Interface edits in a minibinder against a Thermoactinomyces EthD domain-containing protein

Target sequence: MYKIIGYYKRKDGIEEFAEELKNTLIPRILKIHGVIKVEVTELMVSNSSPTDVTPDNDFALMCEIYFASPDALQKVLASEEGQAVAQSWINDAADYLVAYVGKEQVFRANLFTNLNY

Starting binder sequence: MTEEERKARIAREARKQIALYDFLHEAYDILERIMIEMTLEDGSLSDKEKKKKIDAIVKNYERKHKKLLATTERALAAILAQ

Predicted complex (target, then binder):
Amino acid sequence: MYKIIGYYKRKDGIEEFAEELKNTLIPRILKIHGVIKVEVTELMVSNSSPTDVTPDNDFALMCEIYFASPDALQKVLASEEGQAVAQSWINDAADYLVAYVGKEQVFRANLFTNLNY
Amino acid sequence: MTEEERKARIAREARKQIALYDFLHEAYDILERIMIEMTLEDGSLSDKEKKKKIDAIVKNYERKHKKLLATTERALAAILAQ
């Protein structure tokens, strides 16, 4: 699958932002023809870790928007509603959002592998 | 609102519009390349069919880049007119 991937830097008010994202922007994204699913991942940290973490690489949230093909993705990005959503996304989060276009490869464990084979 | 506060707001709005442009521009370039590569690797197409499809892909993305630029220029002009 093809994805738009957004990483959100940790900052004060991120929990309220995450609720607004889930209640307003994500439902709007899911209504766009060509969007398959949206996944939101909370990025956990340990307070005991000294760290290589800086403000520029301290991410609290990841959002992934899934598309079946590159054609579906480009049609969404070119659409009036897709551009309005992208504008809203940038307007709300430009200071702490890093976004990418990605191609997914899935590798699955073979749960039926048995030493008796 | 002071003149300095107005200039700062206009600058922030412009930076956000430029960030949107940069993301969409790069996304279109990546997607165009992928669509061309998929066409070239499609064993069900003749060479003539591949050329026709690639020409259509290139024209489609040229139109998208033109529309993106025009939309961005209009948005920036509106921001600067505040």
């Amino acid at each position: 699958m093809y994805k738009i991937i957004g990483y959100y830097k940790r900052k004060d008010g991120i929990e309220e932002f995450a609720e607004e994202l889930k209640n307003t922007l994500i439902p709007r994204i899911l209504k766009i023809h060509g969007v398959i699913k949206v996944e939101v991942t909370e990025l956990m940290v340990s307070n005991s870790s000294p760290t290589d973490v800086t403000p520029d690489n301290d991410f609290a949230l990841m959002c992934e928007i899934y598309f079946a093909s590159p054609d579906a993705l480009q049609k969404v990005l070119a659409s009036e509603e897709g551009q309005a959503v992208a504008q809203s996304w940038i307007n709300d989060a430009a200071d702490y959002l890093v976004a990418y276009v990605g191609k997914e490869q899935v590798f699955r464990a073979n749960l039926f592998t048995n030493l008796n084979y | 609102m002071t003149e300095e506060e107005r200039k700062a707001r206009i600058a922030r709005e412009a930076r956000k519009q430029i960030a949107l442009y940069d993301f969409l521009h790069e996304a279109y370039d990546i997607l165009e390349r992928i669509m061309i590569e998929m066409t070239l690797e499609d064993g069900s197409l003749s060479d003539k069919e591949k050329k026709k499809k690639i020409d259509a892909i290139v024209k489609n993305y040229e139109r998208k880049h033109k529309k993106l630029l025009a939309t961005t220029e209009r948005a920036l002009a509106a921001i600067l007119a505040q």

The site on the target, an EthD domain-containing protein from Thermoactinomyces, combines helical residues from P70 to N91, the loop residue A94, and strand residues including Y2, I4, A99 and V101. The 82-residue binder lays its first helix across this surface, while its second helix reaches target Q74. All structures and binding effects described here are computed, and none has been measured.

Each round edits the working design, the highest-ranked binder up to that point, and is compared with it.

Round 1. The edit A27->S replaces a first-helix alanine that lightly contacts target L77 and V101. Predicted binding is essentially unchanged, and the edit is not kept. Serine makes the same marginal contacts, which suggests that a small hydroxyl is tolerated here but adds nothing.

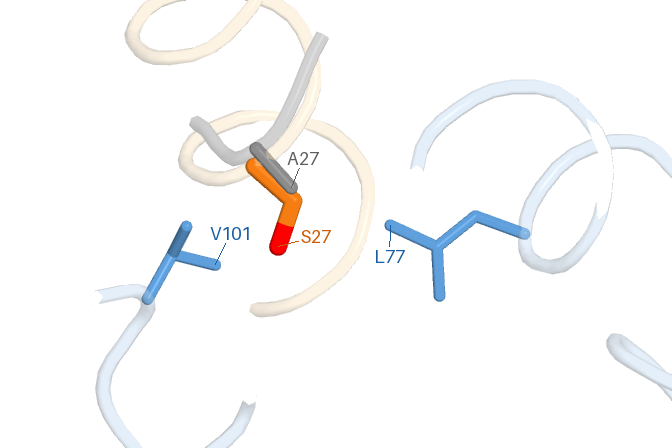
Binder edit A27->S, with the old side chain in gray, the new one in orange, and target L77 and V101 in blue. The close-ups each come from a single predicted structure, whose polar contacts are dashed; the text counts only contacts that most of the models share.

Round 2. F23->D puts an acid in place of a first-helix ring that rests on target strand residues I4 and A99. The variant ranks lower, and F23 stays. No reliable bound arrangement emerges, so new contacts cannot be assigned. A short, charged side chain probably suits this nonpolar patch poorly.

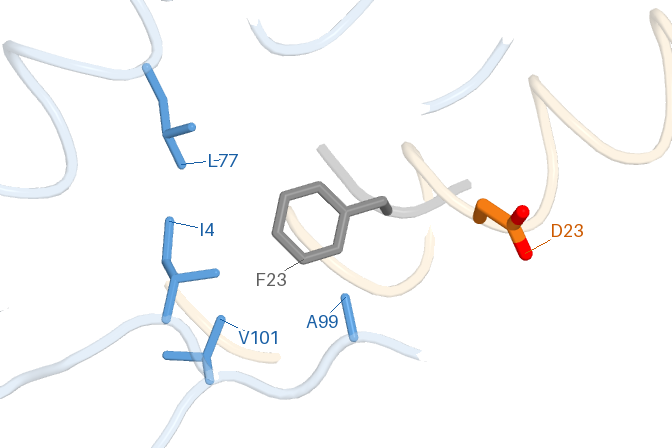
F23->D beside target I4, L77, A99 and V101.

Round 3. K16->Y and A19->M are made together in the first helix. The lysine lies against target N91 and hydrogen-bonds to its backbone, while the alanine grazes target I90. The pair is predicted to strengthen binding and enters the working design. Tyrosine covers target I90, N91 and A94, and methionine meets I90 and A94. Broader nonpolar contact is a likely reason, though this round cannot separate the edits.

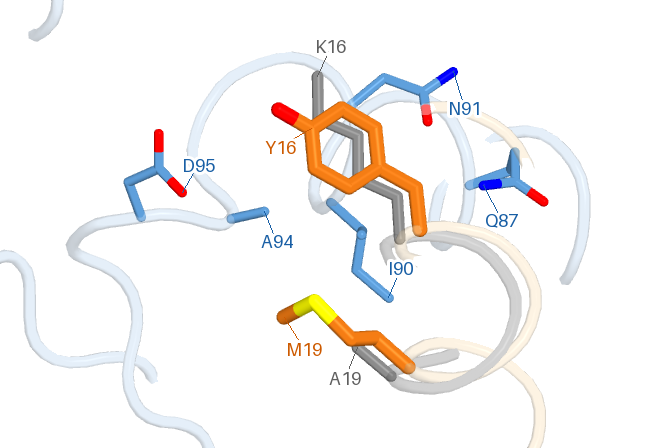
K16->Y and A19->M with target Q87, I90, N91, A94 and D95.

Round 4. K64->E reverses the charge of a second-helix residue that hydrogen-bonds to target Q74. The modelled interaction gets stronger, and E64 is carried forward. Glutamate both bonds to Q74 and lies against it. Binder Y28 also settles onto Q74, while binder F23 loses contact with target I4. A carboxylate may be the better partner for the glutamine amide.

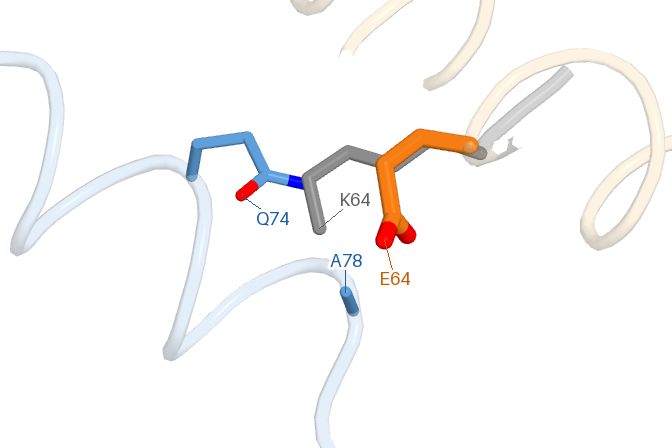
K64->E near target Q74 and A78.

Round 5. Y28->L exchanges the first-helix tyrosine lying against target Q74 for a smaller, aliphatic residue. This is predicted to weaken binding, so Y28 remains. Leucine hardly reaches Q74, and binder L24 loses its contact with target Q83. Looser packing along the target's helical surface may account for the drop.

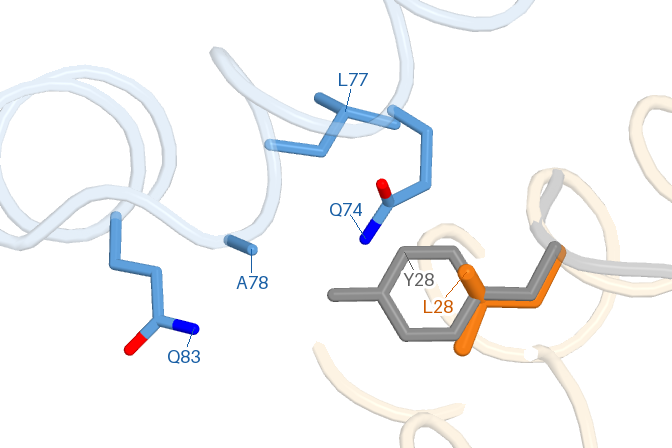
Y28->L with target Q74, L77, A78 and Q83.

Round 6. I34->D introduces a charge where a first-helix isoleucine contacts target Y2 and P70. The ranking holds about level, and the working design keeps I34. Aspartate gives up P70 but stays against Y2, hydrogen-bonds to it and forms a salt bridge with target K103. Binder F23 also gains contact with target V101. The new polar interactions plausibly offset the lost nonpolar contact.

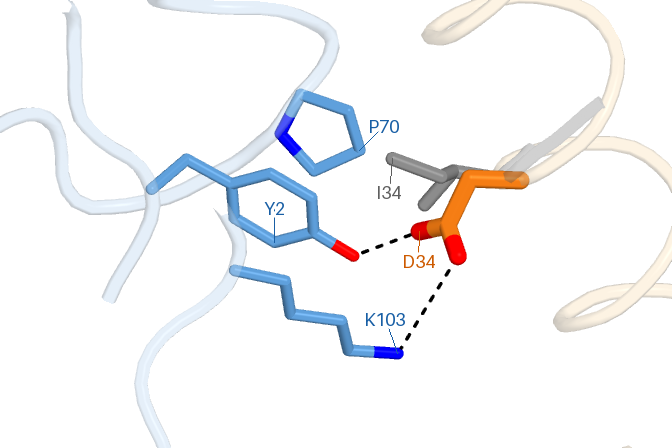
I34->D among target Y2, P70 and K103.

Round 7. A75->R lengthens a second-helix residue that has no persistent contact with the target. The edit is predicted to boost binding and is adopted. Arginine lies along target Q83 and hydrogen-bonds to it, apparently spanning a gap that alanine cannot.

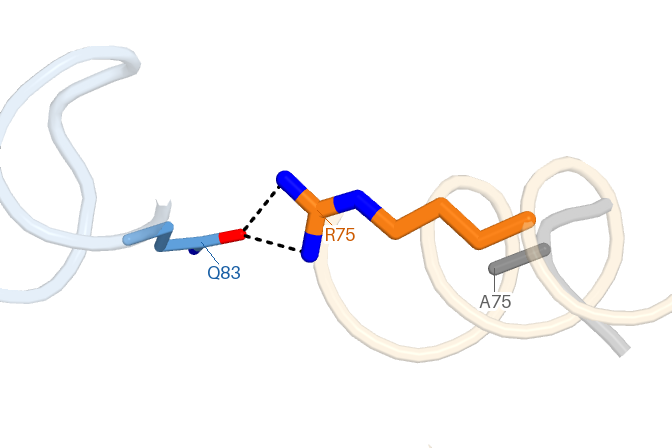
A75->R and target Q83.

Round 8. Q17->A shortens a first-helix glutamine that, in the working design, only brushes target Q87. The modelled interaction stays much the same, and Q17 is retained. Alanine also brushes Q87, and binder E64 packs less closely with target Q74. The glutamine side chain seems to contribute little.

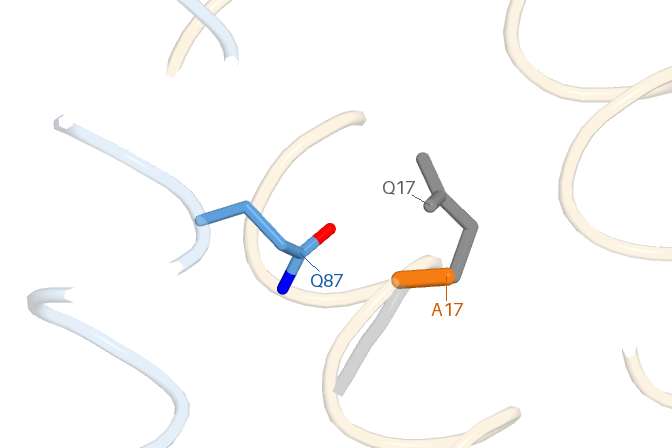
Q17->A beside target Q87.

Round 9. E64->D shortens the acid that rests against target Q74 and hydrogen-bonds to it. The variant ranks alongside the working design, which keeps E64. Aspartate preserves the bond but not the packing, while binder Y28 gains contact with target L77 and A78 and a hydrogen bond to the L77 backbone. Either acid appears to serve, perhaps with some compensation from the tyrosine.

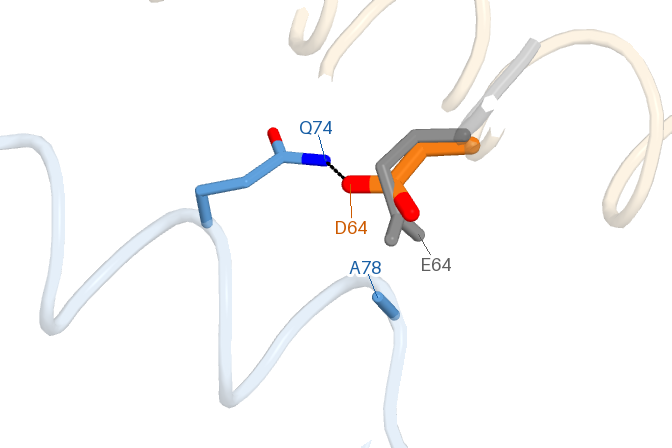
E64->D near target Q74 and A78.

Round 10. Q17->L and R33->E alter two first-helix residues, the glutamine skimming target Q87 and an arginine with no lasting target contact. Together they leave predicted binding about where it was, and neither is kept. Leucine remains marginal and glutamate finds no partner, as expected of peripheral positions. Binder R75 switches its hydrogen bond from target Q83 to Q87.

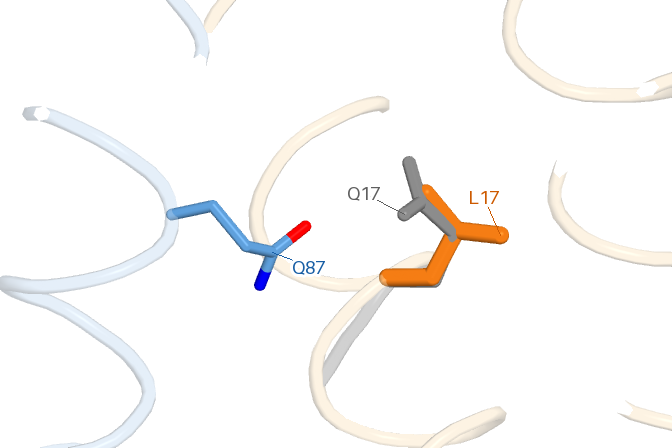
Q17->L beside target Q87.

Round 11. Y28->T puts a small polar residue in place of the ring on target Q74. No clear change in binding is predicted, and Y28 stays. Threonine makes only glancing contact with Q74, and binder E64 loses both its bond and its packing there. The ring is therefore not essential in the model, and the contacts do not explain why threonine is tolerated when leucine is not.

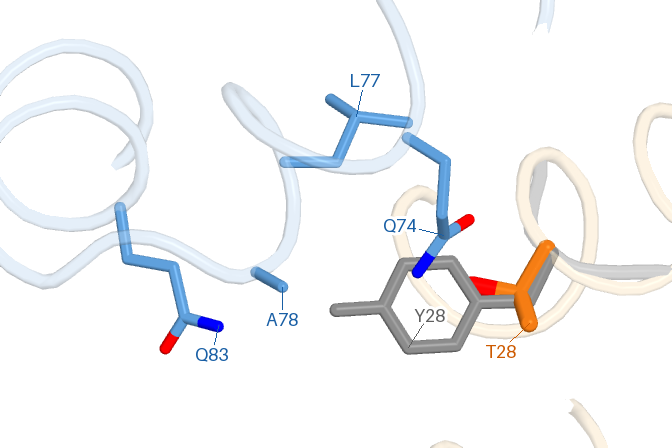
Y28->T with target Q74, L77, A78 and Q83.

Round 12. Y16->F removes the hydroxyl from the ring covering target I90, N91 and A94, and L31->F enlarges a first-helix leucine seated among target P70, L73 and Q74. The variant ranks far lower and is discarded. Its placement on the target is too uncertain to give contacts. Crowding at position 31 is plausible, but neither edit is tested alone.

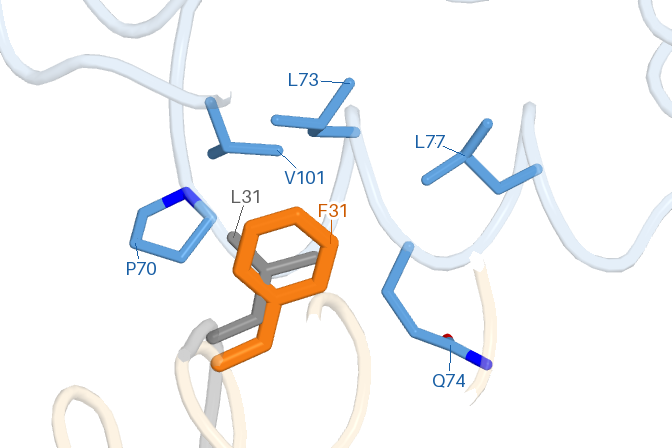
L31->F among target P70, L73, Q74, L77 and V101.

Round 13. L20->S replaces the first-helix leucine nestled against target A86, Q87 and I90. The modelled interaction gets much weaker, so L20 is retained. Serine only skims Q87 and I90. Binder M19 loses target I90 and binder L24 loses target Q83, although binder Y28 gains target L77. The leucine probably acts as a hydrophobic anchor that also holds its neighbours in place.

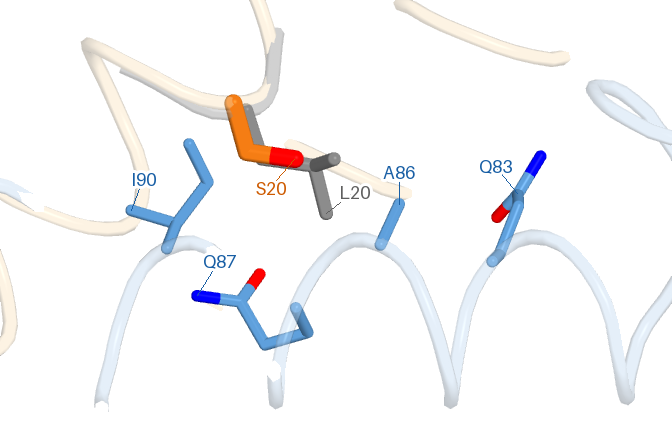
L20->S with target Q83, A86, Q87 and I90.

Round 14. I30->M swaps a branched first-helix residue resting on target V101 for a longer, flexible one. The edit is predicted to diminish binding and is dropped. Methionine still meets V101, so the contacts offer no explanation, though the more rigid isoleucine may fit better.

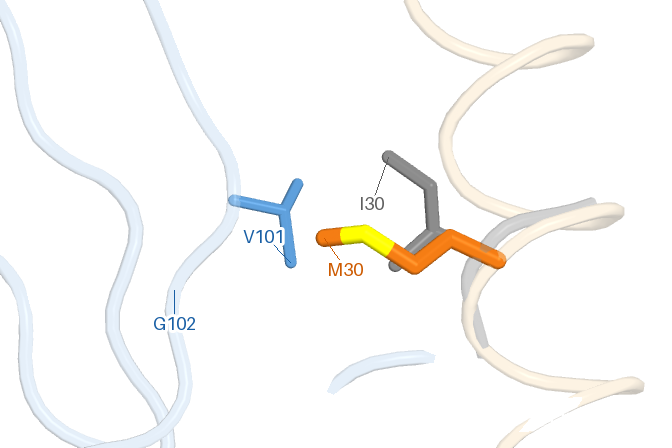
I30->M near target V101 and G102.

Round 15. L24->I moves the branch point of a first-helix side chain that contacts target L77 and Q83. This variant ranks higher and becomes the working design. Isoleucine has the same partners, so the gain may reflect a difference in shape too fine for the contacts to show.

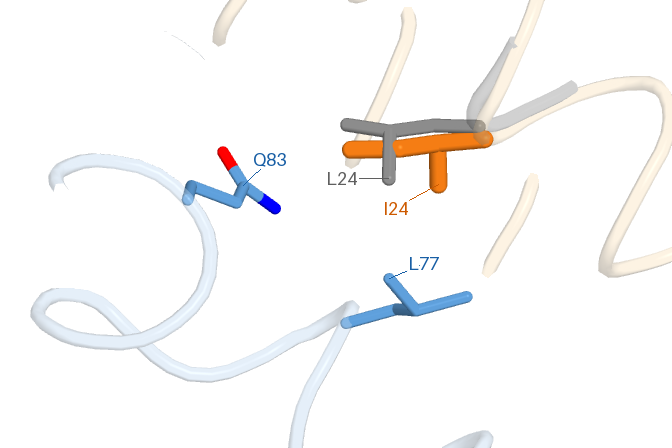
L24->I beside target L77 and Q83.

Round 16. Y16->R is paired with L31->M. The tyrosine covers target I90, N91 and A94 and now also has a backbone hydrogen bond with target Q87, while the leucine contacts target P70, L73 and Q74. The combination is predicted to weaken binding and is set aside. Arginine keeps I90 and A94 and forms a salt bridge with target D95, but loses N91 and Q87. Methionine and binder E64 both lack packing against Q74, while binder F23 gains target L77. The losses seem to outweigh the gains, though neither edit can be singled out.

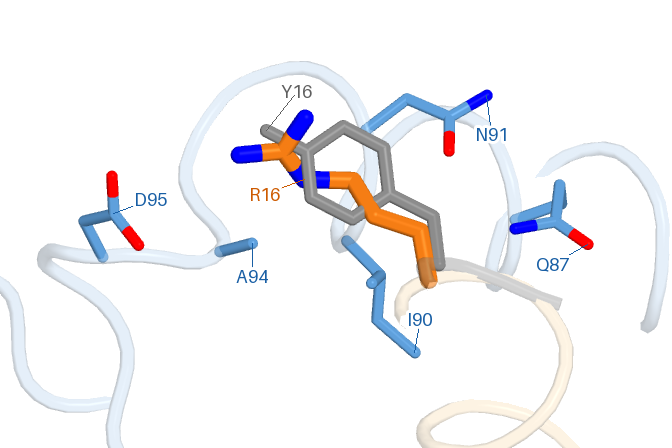
Y16->R with target Q87, I90, N91, A94 and D95.

Round 17. R75->L substitutes a nonpolar residue for the arginine hydrogen-bonded to target Q83. The modelled interaction gets weaker, and R75 stays. Leucine makes no stable contact. Binder Y16 and E64 lose their hydrogen bonds and binder M19 slips off target I90, while binder F23 gains target Y100. As in round 7, reach and hydrogen bonding appear to matter here.

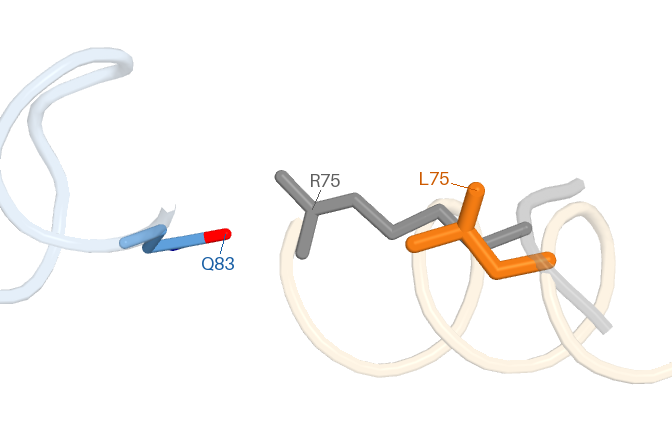
R75->L and target Q83.

Round 18. Y16->N puts a small amide in place of the tyrosine that spans target I90, N91 and A94 and has a backbone bond with Q87. The ranking scarcely moves, and Y16 is kept. Asparagine retains I90 and hydrogen-bonds to N91, and binder F23 gains target Y100. A polar bond may substitute for the ring's wider coverage.

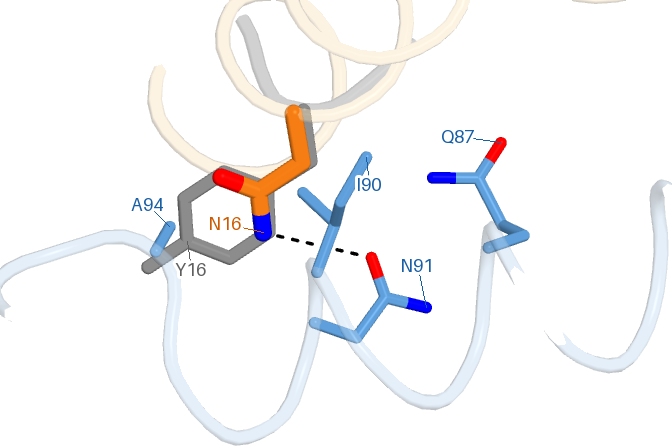
Y16->N with target Q87, I90, N91 and A94.

Round 19. Q17->A is repeated on the current working design, where the glutamine still only grazes target Q87. Predicted binding is again about the same, and the edit is not adopted. Alanine makes similarly slight contact, consistent with a position at the rim of the interface.

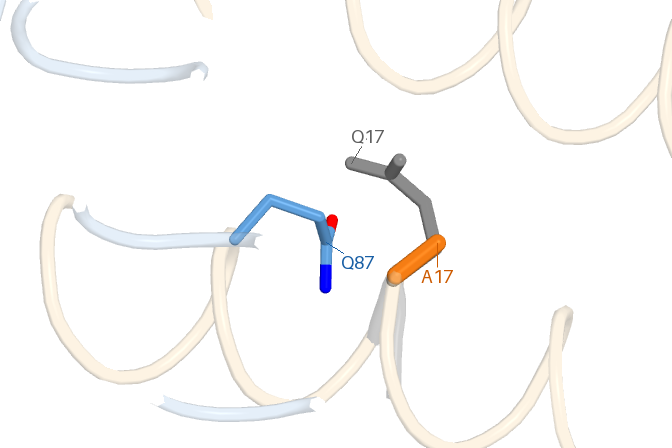
Q17->A next to target Q87.

The best design overall is the one from round 15, carrying K16->Y, A19->M, L24->I, K64->E and A75->R. It ranks far higher than the start, and its interface is predicted with confidence.

Final binder sequence: MTEEERKARIAREARYQIMLYDFIHEAYDILERIMIEMTLEDGSLSDKEKKKKIDAIVKNYEREHKKLLATTERRLAAILAQ

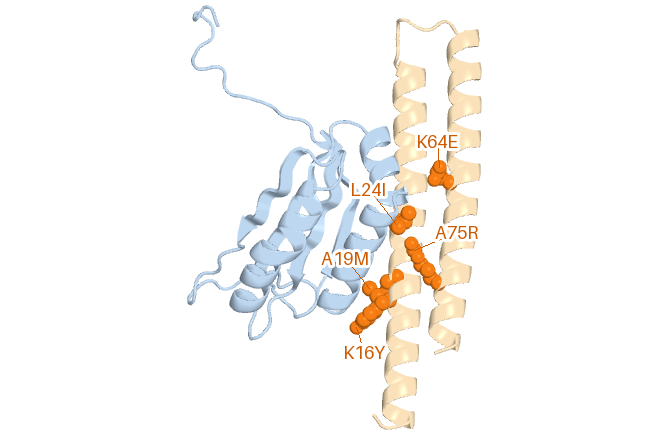
The final complex, with the target in pale blue, the binder in pale orange, and side chains that differ from the start as orange spheres.

Against this target, the predictions favor a largely hydrophobic face on the binder's first helix. Its main elements are leucine at 20 against target A86, Q87 and I90, phenylalanine at 23 over target I4 and A99, isoleucine at 24 against target L77 and Q83, and isoleucine at 30 on target V101. Binder Y16 and M19 together extend this face toward target A94, although asparagine does about as well at 16. Leucine is the safer choice at 31, on evidence from paired edits only.

On the second helix, the predictions favor polar partners for the target's glutamines: an acid at 64 for Q74 and arginine at 75 for Q83. Binder positions 17, 27, 33 and 34 tolerate the replacements tried, and 28 accepts tyrosine or threonine. The predictions argue against serine at 20, aspartate at 23, leucine at 28 or 75, methionine at 30, and the pairings of F16 with F31 and R16 with M31.